# An antibody Fv against an actinomycete ferredoxin

Target ferredoxin: MKIVVDQEKCQNHGLCAISAPANFALDTDGKLQYHESFNEENIDDIEDAVDSCPLQAITLSRDAA

Starting Fv: VH: QVQLVQSGAEVKKPGSSVKVSCKASGGSVSYNLISWVRQAPGQGLEWMGWIIPISGNTNYAQKFQGRVIITADESSNTAYMELNSLKSEDTAVYYCAKWQVQSAEEWENYKGENPIIWGQGTMVTVSS VL: DIVLTQTPLSLPVSLGDQASISCRSSQSFLHSYGRNRLHWYLQKPGQSPKLLIYKASKRASGVPDRFSGSGSGTDFTLKISRVEAEDLGVYFCSQLDSGFRTTFGAGTKLELK

Predicted starting complex, target first:
């Protein structure tokens, strides 16, 4: 499973960077940056971040690796 | 080290407005969620609303909708809370609180710091 | 809207006692994010609230290990293993919904007998 962000739907919400700071951050332009892969110990934080985005801009996708 | 310093105490008459400032030092308000909470004397904590300064998005508690305006000025690193049409029931200490947001510039140095920082509070007294 | 019910509202103790404070949420969250958004604060007289525990169980920086938090779902607990004089004050729980709207419990006053 990996994190996928739809940048067209993303409004640079800081909520997910509060929820899952290991995987989400804001750059100096206020844009959301993210790591696609995640440690399973952080799954609760990532689910919290997904739930904080009402436009479904953040999803978990099957790893194609 | 991030600190939030609020403006000084105010005495106001009913029907007037108050604007409390919350200046951050040691960090930027732009990437954060700035929340405003008040506490009437001898009472509990009451959330009023928040702003995410970089987007300008706000969210207000229903009780204060139409009376509260939360703003931020990124150039002065300051958030503001304005409460209009004051009543004696609005006598309270007003706090700002900052939820720390991970910065992409410092991401790899993340140390799991305290996720929320509070200002020292601003007493607003509304009396005839 | 979330309602947080704290019990007890007043907790008289002697120094060295164990103390336990309950926070019950009216809302069952999907997944585990309800636990992730449940926080505990101590407020001493004349001071702003100070974070003690975040995400139900994580101690904030500088908080002694005699403080612990636990719980999930709708039931959460703050424990103090050995109460010290500096621990006296009012304890609040808070919980944030999906829009980060905050609810606070009414508070529990920890005070000497």
């Amino acid at each position: 499973m990996k994190i996928v962000v739809d940048q067209e739907k993303c409004q640079n919400h800081g909520l997910c960077a509060i929820s899952a700071p290991a995987n989400f951050a804001l750059d100096t332009d206020g844009k959301l940056q993210y790591h696609e892969s995640f440690n399973e110990e952080n799954i609760d934080d990532i689910e919290d971040a997904v739930d904080s985005c009402p436009l479904q801009a953040i999803t978990l996708s099957r790893d194609a690796a | 080290q991030v600190q939030l310093v609020q403006s000084g105490a105010e005495v106001k008459k009913p029907g007037s407005s108050v604007k409390v400032s919350c200046k951050a030092s040691g960090g930027s308000v732009s990437y954060n969620l700035i929340s405003w909470v008040r506490q009437a004397p001898g009472q509990g904590l009451e959330w009023m609303g928040w702003i995410i300064p970089i987007s300008g998005n706000t969210n207000y508690a229903q009780k204060f909708q139409g009376r509260v305006i939360i703003t931020a000025d990124e150039s002065s690193n300051t958030a503001y809370m304005e409460l209009n049409s004051l009543k004696s029931e609005d006598t309270a200490v007003y706090y700002c609180a900052k939820w720390q947001v991970q910065s992409a510039e410092e991401w790899e140095n993340y140390k799991g710091e305290n996720p929320i920082i509070w200002g020292q509070g601003t007493m607003v007294t509304v009396s005839s | 809207d979330i309602v947080l019910t704290q019990t007890p509202l007043s907790l008289p103790v002697s120094l060295g006692d164990q103390a336990s404070i309950s926070c019950r949420s009216s809302q069952s969250f999907l997944h585990s994010y309800g636990r992730n958004r449940l926080h505990w604060y101590l407020q001493k007289p004349g001071q702003s609230p100070k974070l003690l525990i975040y995400k139900a169980s994580k101690r904030a920086s500088g908080v002694p290990d005699r403080f612990s938090g636990s719980g999930s779902g709708t039931d959460f607990t703050l424990k103090i293993s050995r109460v010290e004089a500096e621990d006296l004050g009012v304890y609040f729980c808070s919980q944030l919904d999906s829009g980060f709207r905050t609810t606070f419990g009414a508070g529990t006053k920890l005070e000497l007998k």

The site included a largely hydrophobic stretch from Leu15 to Leu26, its neighbours out to His35, and an acidic helix bearing Asp44, Asp45, Glu47, Asp48 and Asp51. The heavy chain covered most of the first region, while the light chain faced the helix. Antibody residues are labelled heavy or light and numbered sequentially along each chain; unlabelled residues belong to the target. All structures and binding outcomes here came from computation, and none was measured.

## Alanine in place of heavy Ile54

Heavy Ile54, in CDR-H2, lay against Gly30. Shortening it was predicted to be harmless. Alanine made no steady contact, so the original one probably contributed little. The starting Fv remained the best design so far.

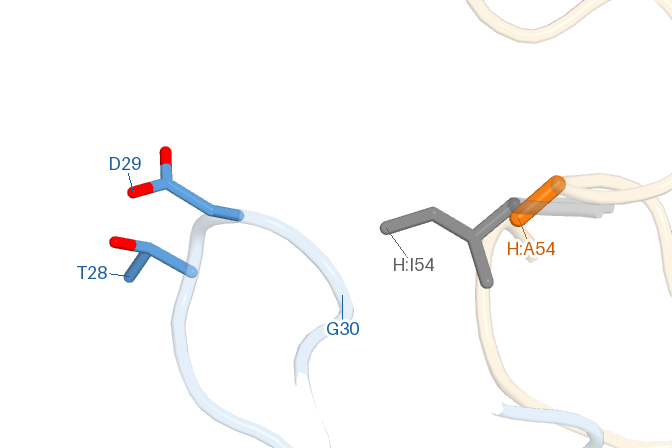
Alanine in place of heavy Ile54 near Thr28, Asp29 and Gly30, with the old side chain gray, the new one orange and target residues blue. Here and below, any dashes link polar atoms that lie close in one sampled model; the discussion ignores those that don't recur across predictions.

## Valine in place of heavy Ile52

Heavy Ile52, also in CDR-H2, touched Leu15. The variant scored about level with the start and was not kept. Valine met His13 instead, and heavy Asn57 gained a hydrogen bond to His13, perhaps offsetting the lost packing.

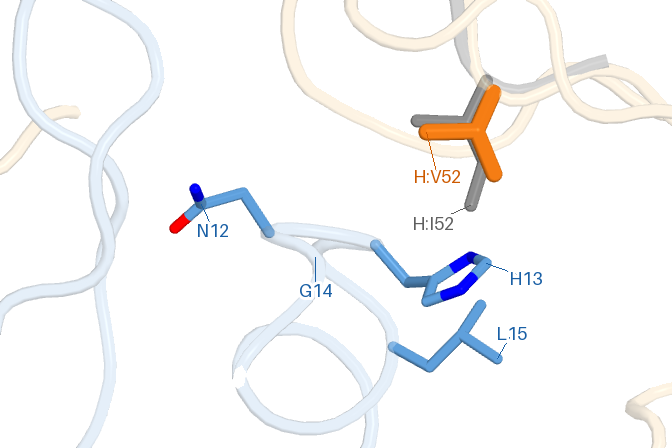
Valine in place of heavy Ile52, beside Asn12, His13, Gly14 and Leu15.

## Isoleucine in place of heavy Leu33, tyrosine in place of light Arg37, tryptophan in place of light Phe100

Heavy Leu33 touched Ile18, and light Phe100 covered Leu15 and Ile18. Light Arg37 formed a salt bridge with Asp48 and a hydrogen bond with Ser52. Together the swaps were predicted to be harmful. Both hydrophobic replacements reached Leu15 and Ile18, while tyrosine bonded to Ser19 but could not replace the salt bridge. That loss is a plausible cause, though it was not isolated.

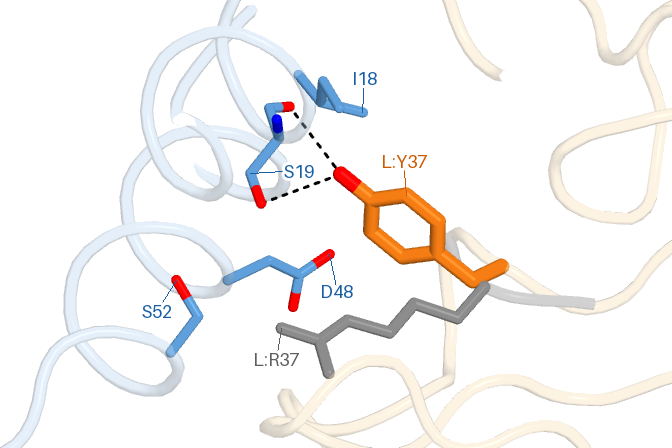
Tyrosine in place of light Arg37, with Ile18, Ser19, Asp48 and Ser52.

## Tryptophan in place of heavy Glu105, glutamate in place of light Arg35, serine in place of light Asn36

Heavy Glu105 rested on Thr28. In CDR-L1, light Arg35 paired with Asp44, and light Asn36 bonded to Asp45 while touching Asp44 and Asp48. This variant scored below the start. Tryptophan kept the Thr28 contact and serine bonded to Asp48, but glutamate found no steady partner. A negative charge facing an acidic helix may have been repelled.

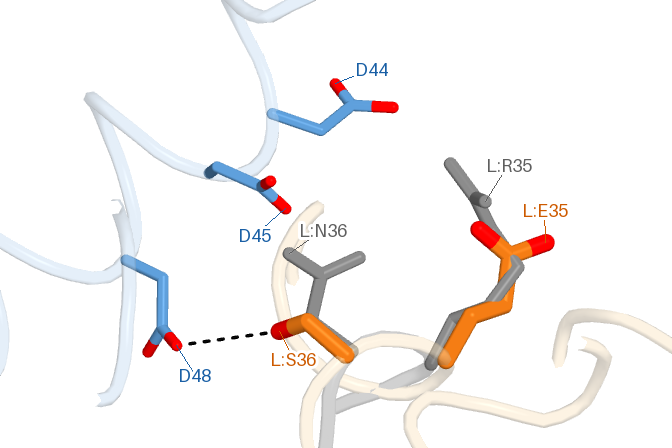
Serine in place of light Asn36 and glutamate in place of light Arg35, near Asp44, Asp45 and Asp48.

## Phenylalanine in place of light Arg37, histidine in place of light Ser98, leucine in place of light Phe100

Light Arg37 held Asp48 and Ser52. In CDR-L3, light Ser98 grazed Leu15, Asp51 and Ser52, and light Phe100 spanned Leu15 and Ile18. The combination fell below the start. Phenylalanine touched Asp48 and Ser52 without polar bonds, histidine made no lasting contact, and leucine reached only Leu15. Lost charge pairing and reduced hydrophobic cover could both have mattered.

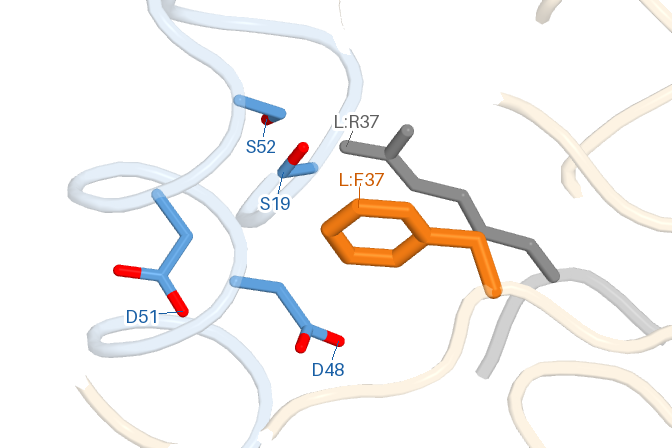
Phenylalanine in place of light Arg37, with Ser19, Asp48, Asp51 and Ser52.

## Threonine in place of heavy Glu113, histidine in place of light Tyr33, serine in place of light Asn36

Heavy Glu113 had no steady partner. Light Tyr33 lay against Asp48 and Asp51, and light Asn36 touched Asp44 and Asp48 and bonded to Asp45. The set was predicted to be neutral and was not adopted. Neither threonine nor histidine engaged the target, while serine bonded to the Asp44 backbone. These CDR-L1 contacts appeared negotiable, although gains elsewhere may have masked a cost.

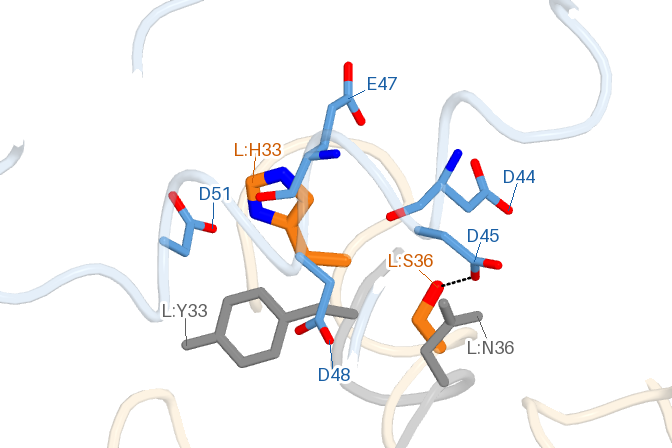
Serine in place of light Asn36 and histidine in place of light Tyr33, facing Asp44, Asp45, Glu47, Asp48 and Asp51.

## Isoleucine in place of heavy Trp107

Heavy Trp107, in CDR-H3, lay across Ala22 to Ala25 and Gln33 to His35, and hydrogen-bonded to the Pro21 backbone. The swap was predicted to be harmful. Isoleucine kept much of the packing but lost Gln33, Tyr34 and the hydrogen bond. This surface seemed to need the indole's breadth, its NH donor, or both.

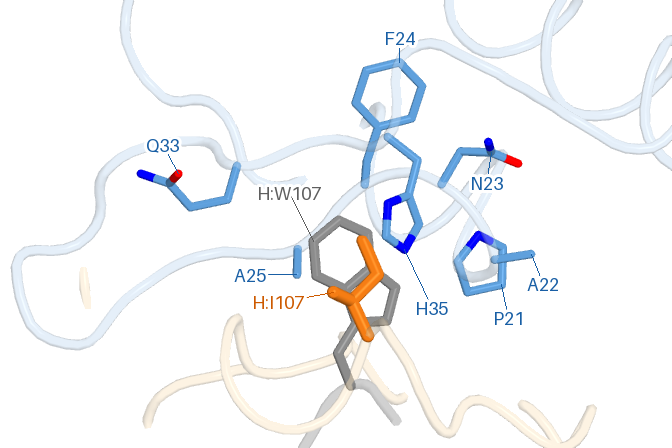
Isoleucine in place of heavy Trp107, among Pro21 to Ala25, Gln33 and His35.

## Tryptophan in place of heavy Tyr31, aspartate in place of heavy Trp107, lysine in place of light Arg37

Heavy Tyr31, in CDR-H1, covered Leu26 to Thr28. Heavy Trp107 spanned the surface around Ala25, and light Arg37 paired with Asp48. The variant scored below the start. Its binding position could not be modelled reliably, so no new contacts could be assigned. Exchanging the broad indole for a small charged group is a reasonable suspect, given the isoleucine result.

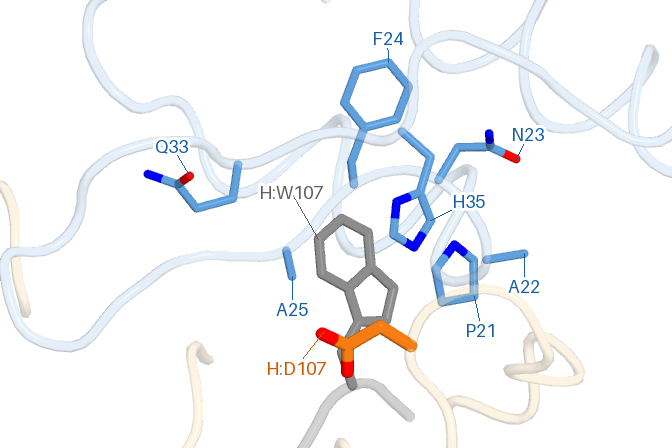
Aspartate in place of heavy Trp107, laid onto the earlier design's pose near Pro21 to Ala25, Gln33 and His35.

## Arginine in place of heavy Ile54, tyrosine in place of heavy Gln100, glutamine in place of heavy Ala104

Heavy Ile54 touched Gly30, and heavy Gln100 only brushed Ile18. Heavy Ala104 made a backbone hydrogen bond with Leu26 and touched Asp27 and Gln33. These swaps were predicted to be harmful as a group. Arginine found no partner, while tyrosine and glutamine reproduced the old contacts. Packing on Thr28 and Ile18 diminished elsewhere, but the contacts did not reveal which swap was responsible.

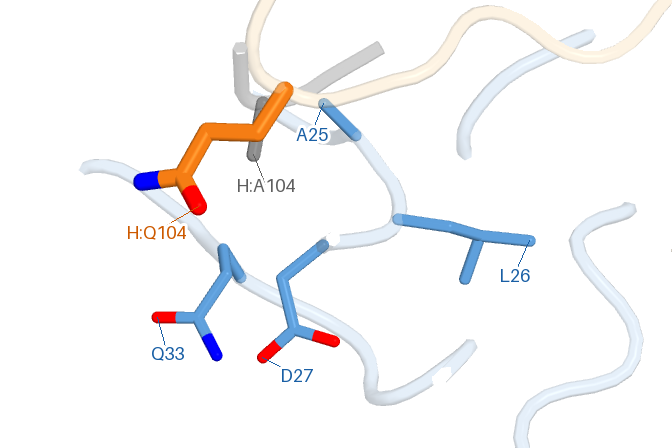
Glutamine in place of heavy Ala104, beside Ala25, Leu26, Asp27 and Gln33.

## Tryptophan in place of light Arg37

The arginine's partners were Asp48 and Ser52. Made alone, this swap scored below the start. Tryptophan touched Ser19 and even hydrogen-bonded to Asp48, but the salt bridge and the Ser52 bond were gone. As the tyrosine and phenylalanine variants had suggested, a neutral ring seemed a poor substitute for arginine beside this carboxylate.

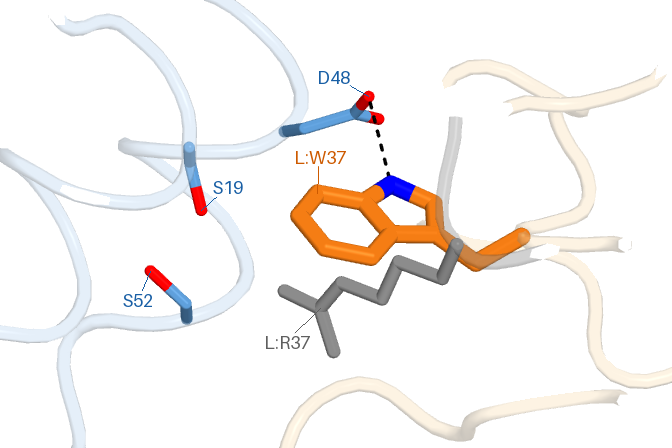
Tryptophan in place of light Arg37, with Ser19, Asp48 and Ser52.

## Serine in place of light Gly99

Light Gly99, in CDR-L3, had no steady target contact. The swap was predicted to be harmless, and it was not retained. Serine also stayed clear of the target. Light Arg37 lost its Ser52 bond without evident cost, hinting that its salt bridge mattered more.

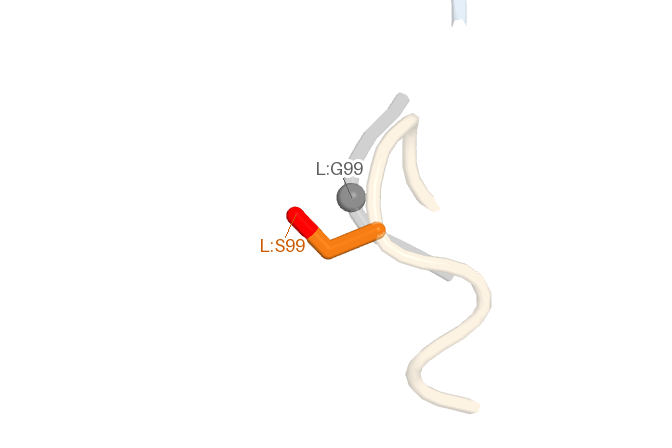
Serine in place of light Gly99, with no target residue close enough to draw.

## Glutamate in place of heavy Tyr31, aspartate in place of heavy Ser103, tryptophan in place of light Gly99

Heavy Tyr31 covered Leu26 to Thr28, heavy Ser103 skimmed Ala25 and Leu26, and light Gly99 had no partner. The result came in below the start. Glutamate lost the ring's contacts, aspartate remained marginal, and tryptophan reached Pro54. The missing packing, or the added negative charge near Asp27, may explain the decline.

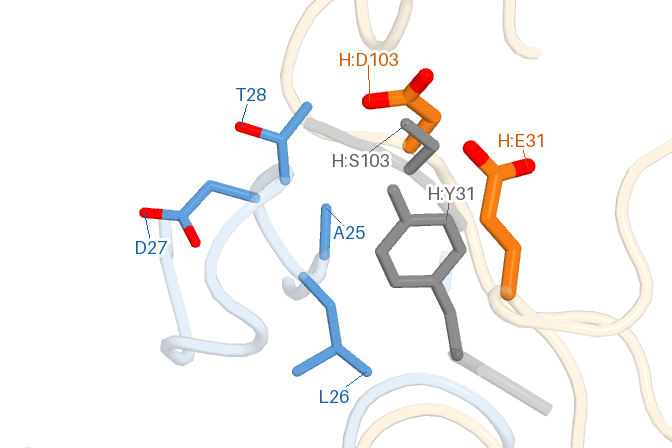
Glutamate in place of heavy Tyr31 and aspartate in place of heavy Ser103, near Ala25 to Thr28.

## Aspartate in place of heavy Gln102

Heavy Gln102 lay against Pro21 and Ala25, and its backbone bonded to that of Leu26. This swap was predicted to be harmful. Aspartate only grazed Leu26, and neighbouring heavy Val101 lost Ile18. A short, charged side chain probably sat poorly on this nonpolar surface and disturbed the loop's backbone pairing.

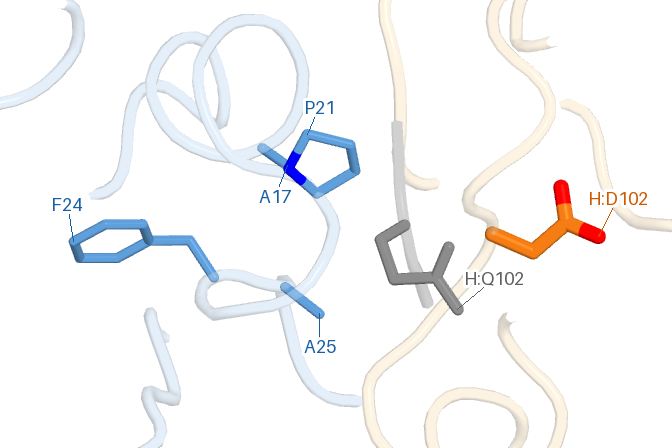
Aspartate in place of heavy Gln102, with Ala17, Pro21, Phe24 and Ala25.

## Isoleucine in place of heavy Val101

Heavy Val101, in CDR-H3, sat against Ile18 and Leu26. The variant scored above the start and became the best design so far. Isoleucine kept both contacts and also reached Gly14. Its extra carbon probably filled the hydrophobic space more completely while preserving valine's branched shape.

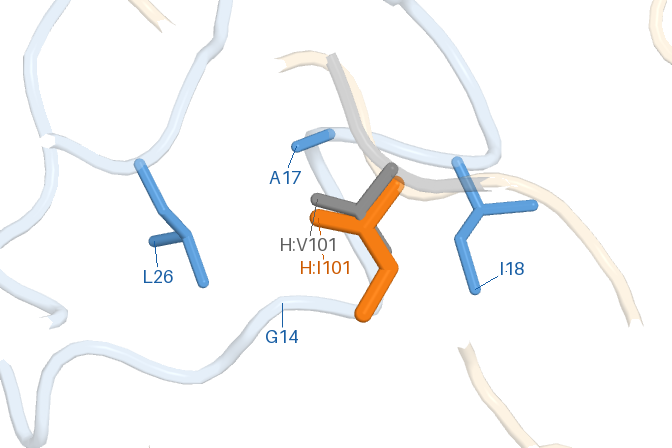
Isoleucine in place of heavy Val101, among Gly14, Ala17, Ile18 and Leu26.

## Serine in place of light Phe100

With heavy Ile101 carried forward, light Phe100 still covered Leu15 and Ile18. Replacing it was predicted to be harmful. Serine scarcely reached Leu15 and lost Ile18, and new heavy-chain contacts did not compensate. A small polar group likely left this greasy patch poorly covered.

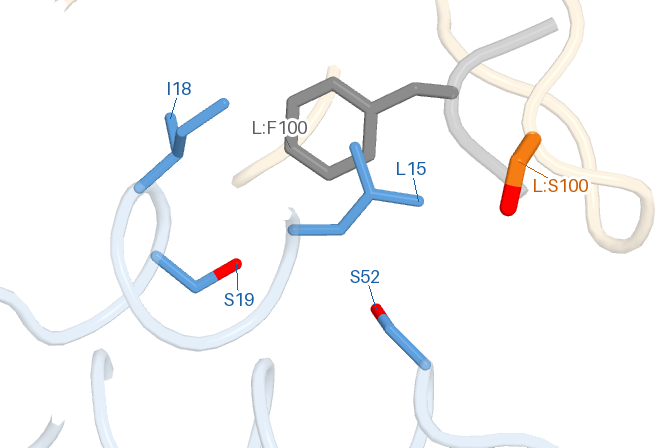
Serine in place of light Phe100, near Leu15, Ile18, Ser19 and Ser52.

## Phenylalanine in place of heavy Tyr31, threonine in place of heavy Ile101, leucine in place of light Phe100

Heavy Tyr31 now touched Leu26 and Asp27 and bonded to the backbone of Asp27 and Thr28. Heavy Ile101 met Gly14, Ile18 and Leu26, while light Phe100 met Leu15 and Ile18. The variant scored below the best design so far. Leucine kept its predecessor's contacts, and phenylalanine packed without the hydrogen bonds. Threonine traded its packing for a bond to the Ala17 backbone, and heavy Gln102 lost its hold on Pro21, Ala25 and Leu26. Polarity at heavy position 101 may have unsettled the loop, though the swaps were not separated.

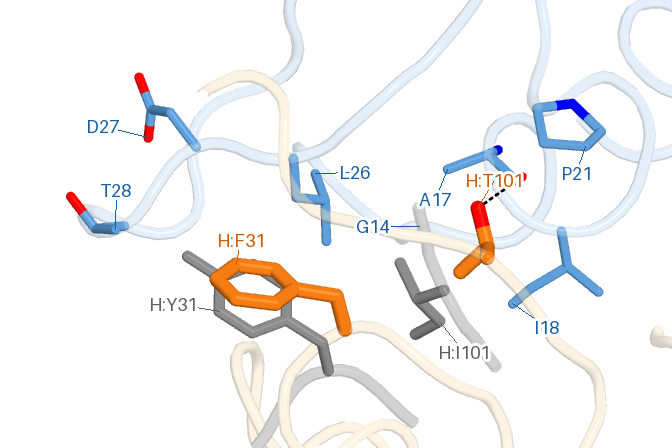
Phenylalanine in place of heavy Tyr31 and threonine in place of heavy Ile101, with Gly14, Ala17, Ile18, Pro21 and Leu26 to Thr28.

## Asparagine in place of heavy Ser55, lysine in place of heavy Gln100, asparagine in place of light Lys58

Neither heavy Ser55 nor light Lys58 had a steady partner, and heavy Gln100 merely brushed Ile18. The combination was predicted to be helpful, and all three swaps were kept. Heavy Asn55 bonded to the Asn12 backbone, heavy Lys100 grazed Ala17 and Ile18, and light Asn58 stayed out of contact. Heavy Asn57 also gained a bond to His13, and heavy Gln102 a backbone bond to Ala17, while light Arg35 lost its salt bridge. The added hydrogen bonds may account for the gain, but no single swap can be credited.

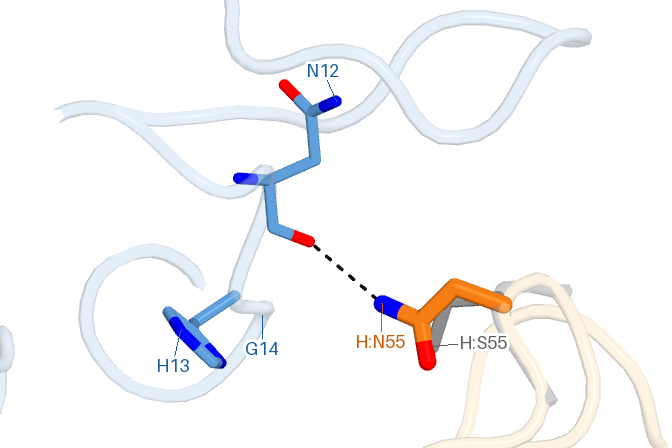
Asparagine in place of heavy Ser55, beside Asn12, His13 and Gly14.

## The resulting design and what the target favors

Best design overall: VH: QVQLVQSGAEVKKPGSSVKVSCKASGGSVSYNLISWVRQAPGQGLEWMGWIIPINGNTNYAQKFQGRVIITADESSNTAYMELNSLKSEDTAVYYCAKWKIQSAEEWENYKGENPIIWGQGTMVTVSS VL: DIVLTQTPLSLPVSLGDQASISCRSSQSFLHSYGRNRLHWYLQKPGQSPKLLIYKASNRASGVPDRFSGSGSGTDFTLKISRVEAEDLGVYFCSQLDSGFRTTFGAGTKLELK

This Fv carried heavy Asn55, heavy Lys100, heavy Ile101 and light Asn58. It scored far above the start, with moderate confidence in the modelled interface.

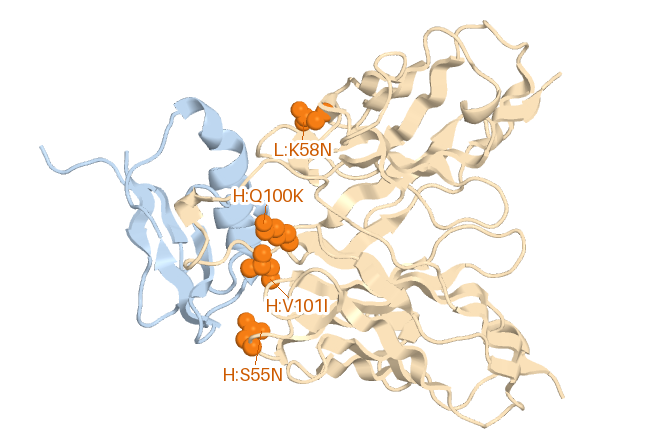
The final complex, with the target pale blue, the Fv pale orange and side chains that differ from the start shown as orange spheres.

The predictions favored hydrophobic cover over Leu15, Ile18 and Leu26, supplied by isoleucine at heavy 101 and phenylalanine at light 100. They favored tryptophan at heavy 107 for the surface around Ala25, and glutamine at heavy 102, whose backbone paired with Leu26. On the acidic helix, they favored arginine at light 37 opposite Asp48. Tyrosine at heavy 31 and hydrogen-bonding side chains near Asn12 and His13 had more tentative support, coming from combined swaps. Heavy 52, heavy 54 and light 99 each tolerated a small side chain.

The changes the predictions disfavored were shrinking the aromatics at heavy 107 and light 100, exchanging light Arg37 for a neutral ring, and adding acidic residues at the interface. Every variant with a new aspartate or glutamate scored lower, although only aspartate at heavy 102 was tried alone.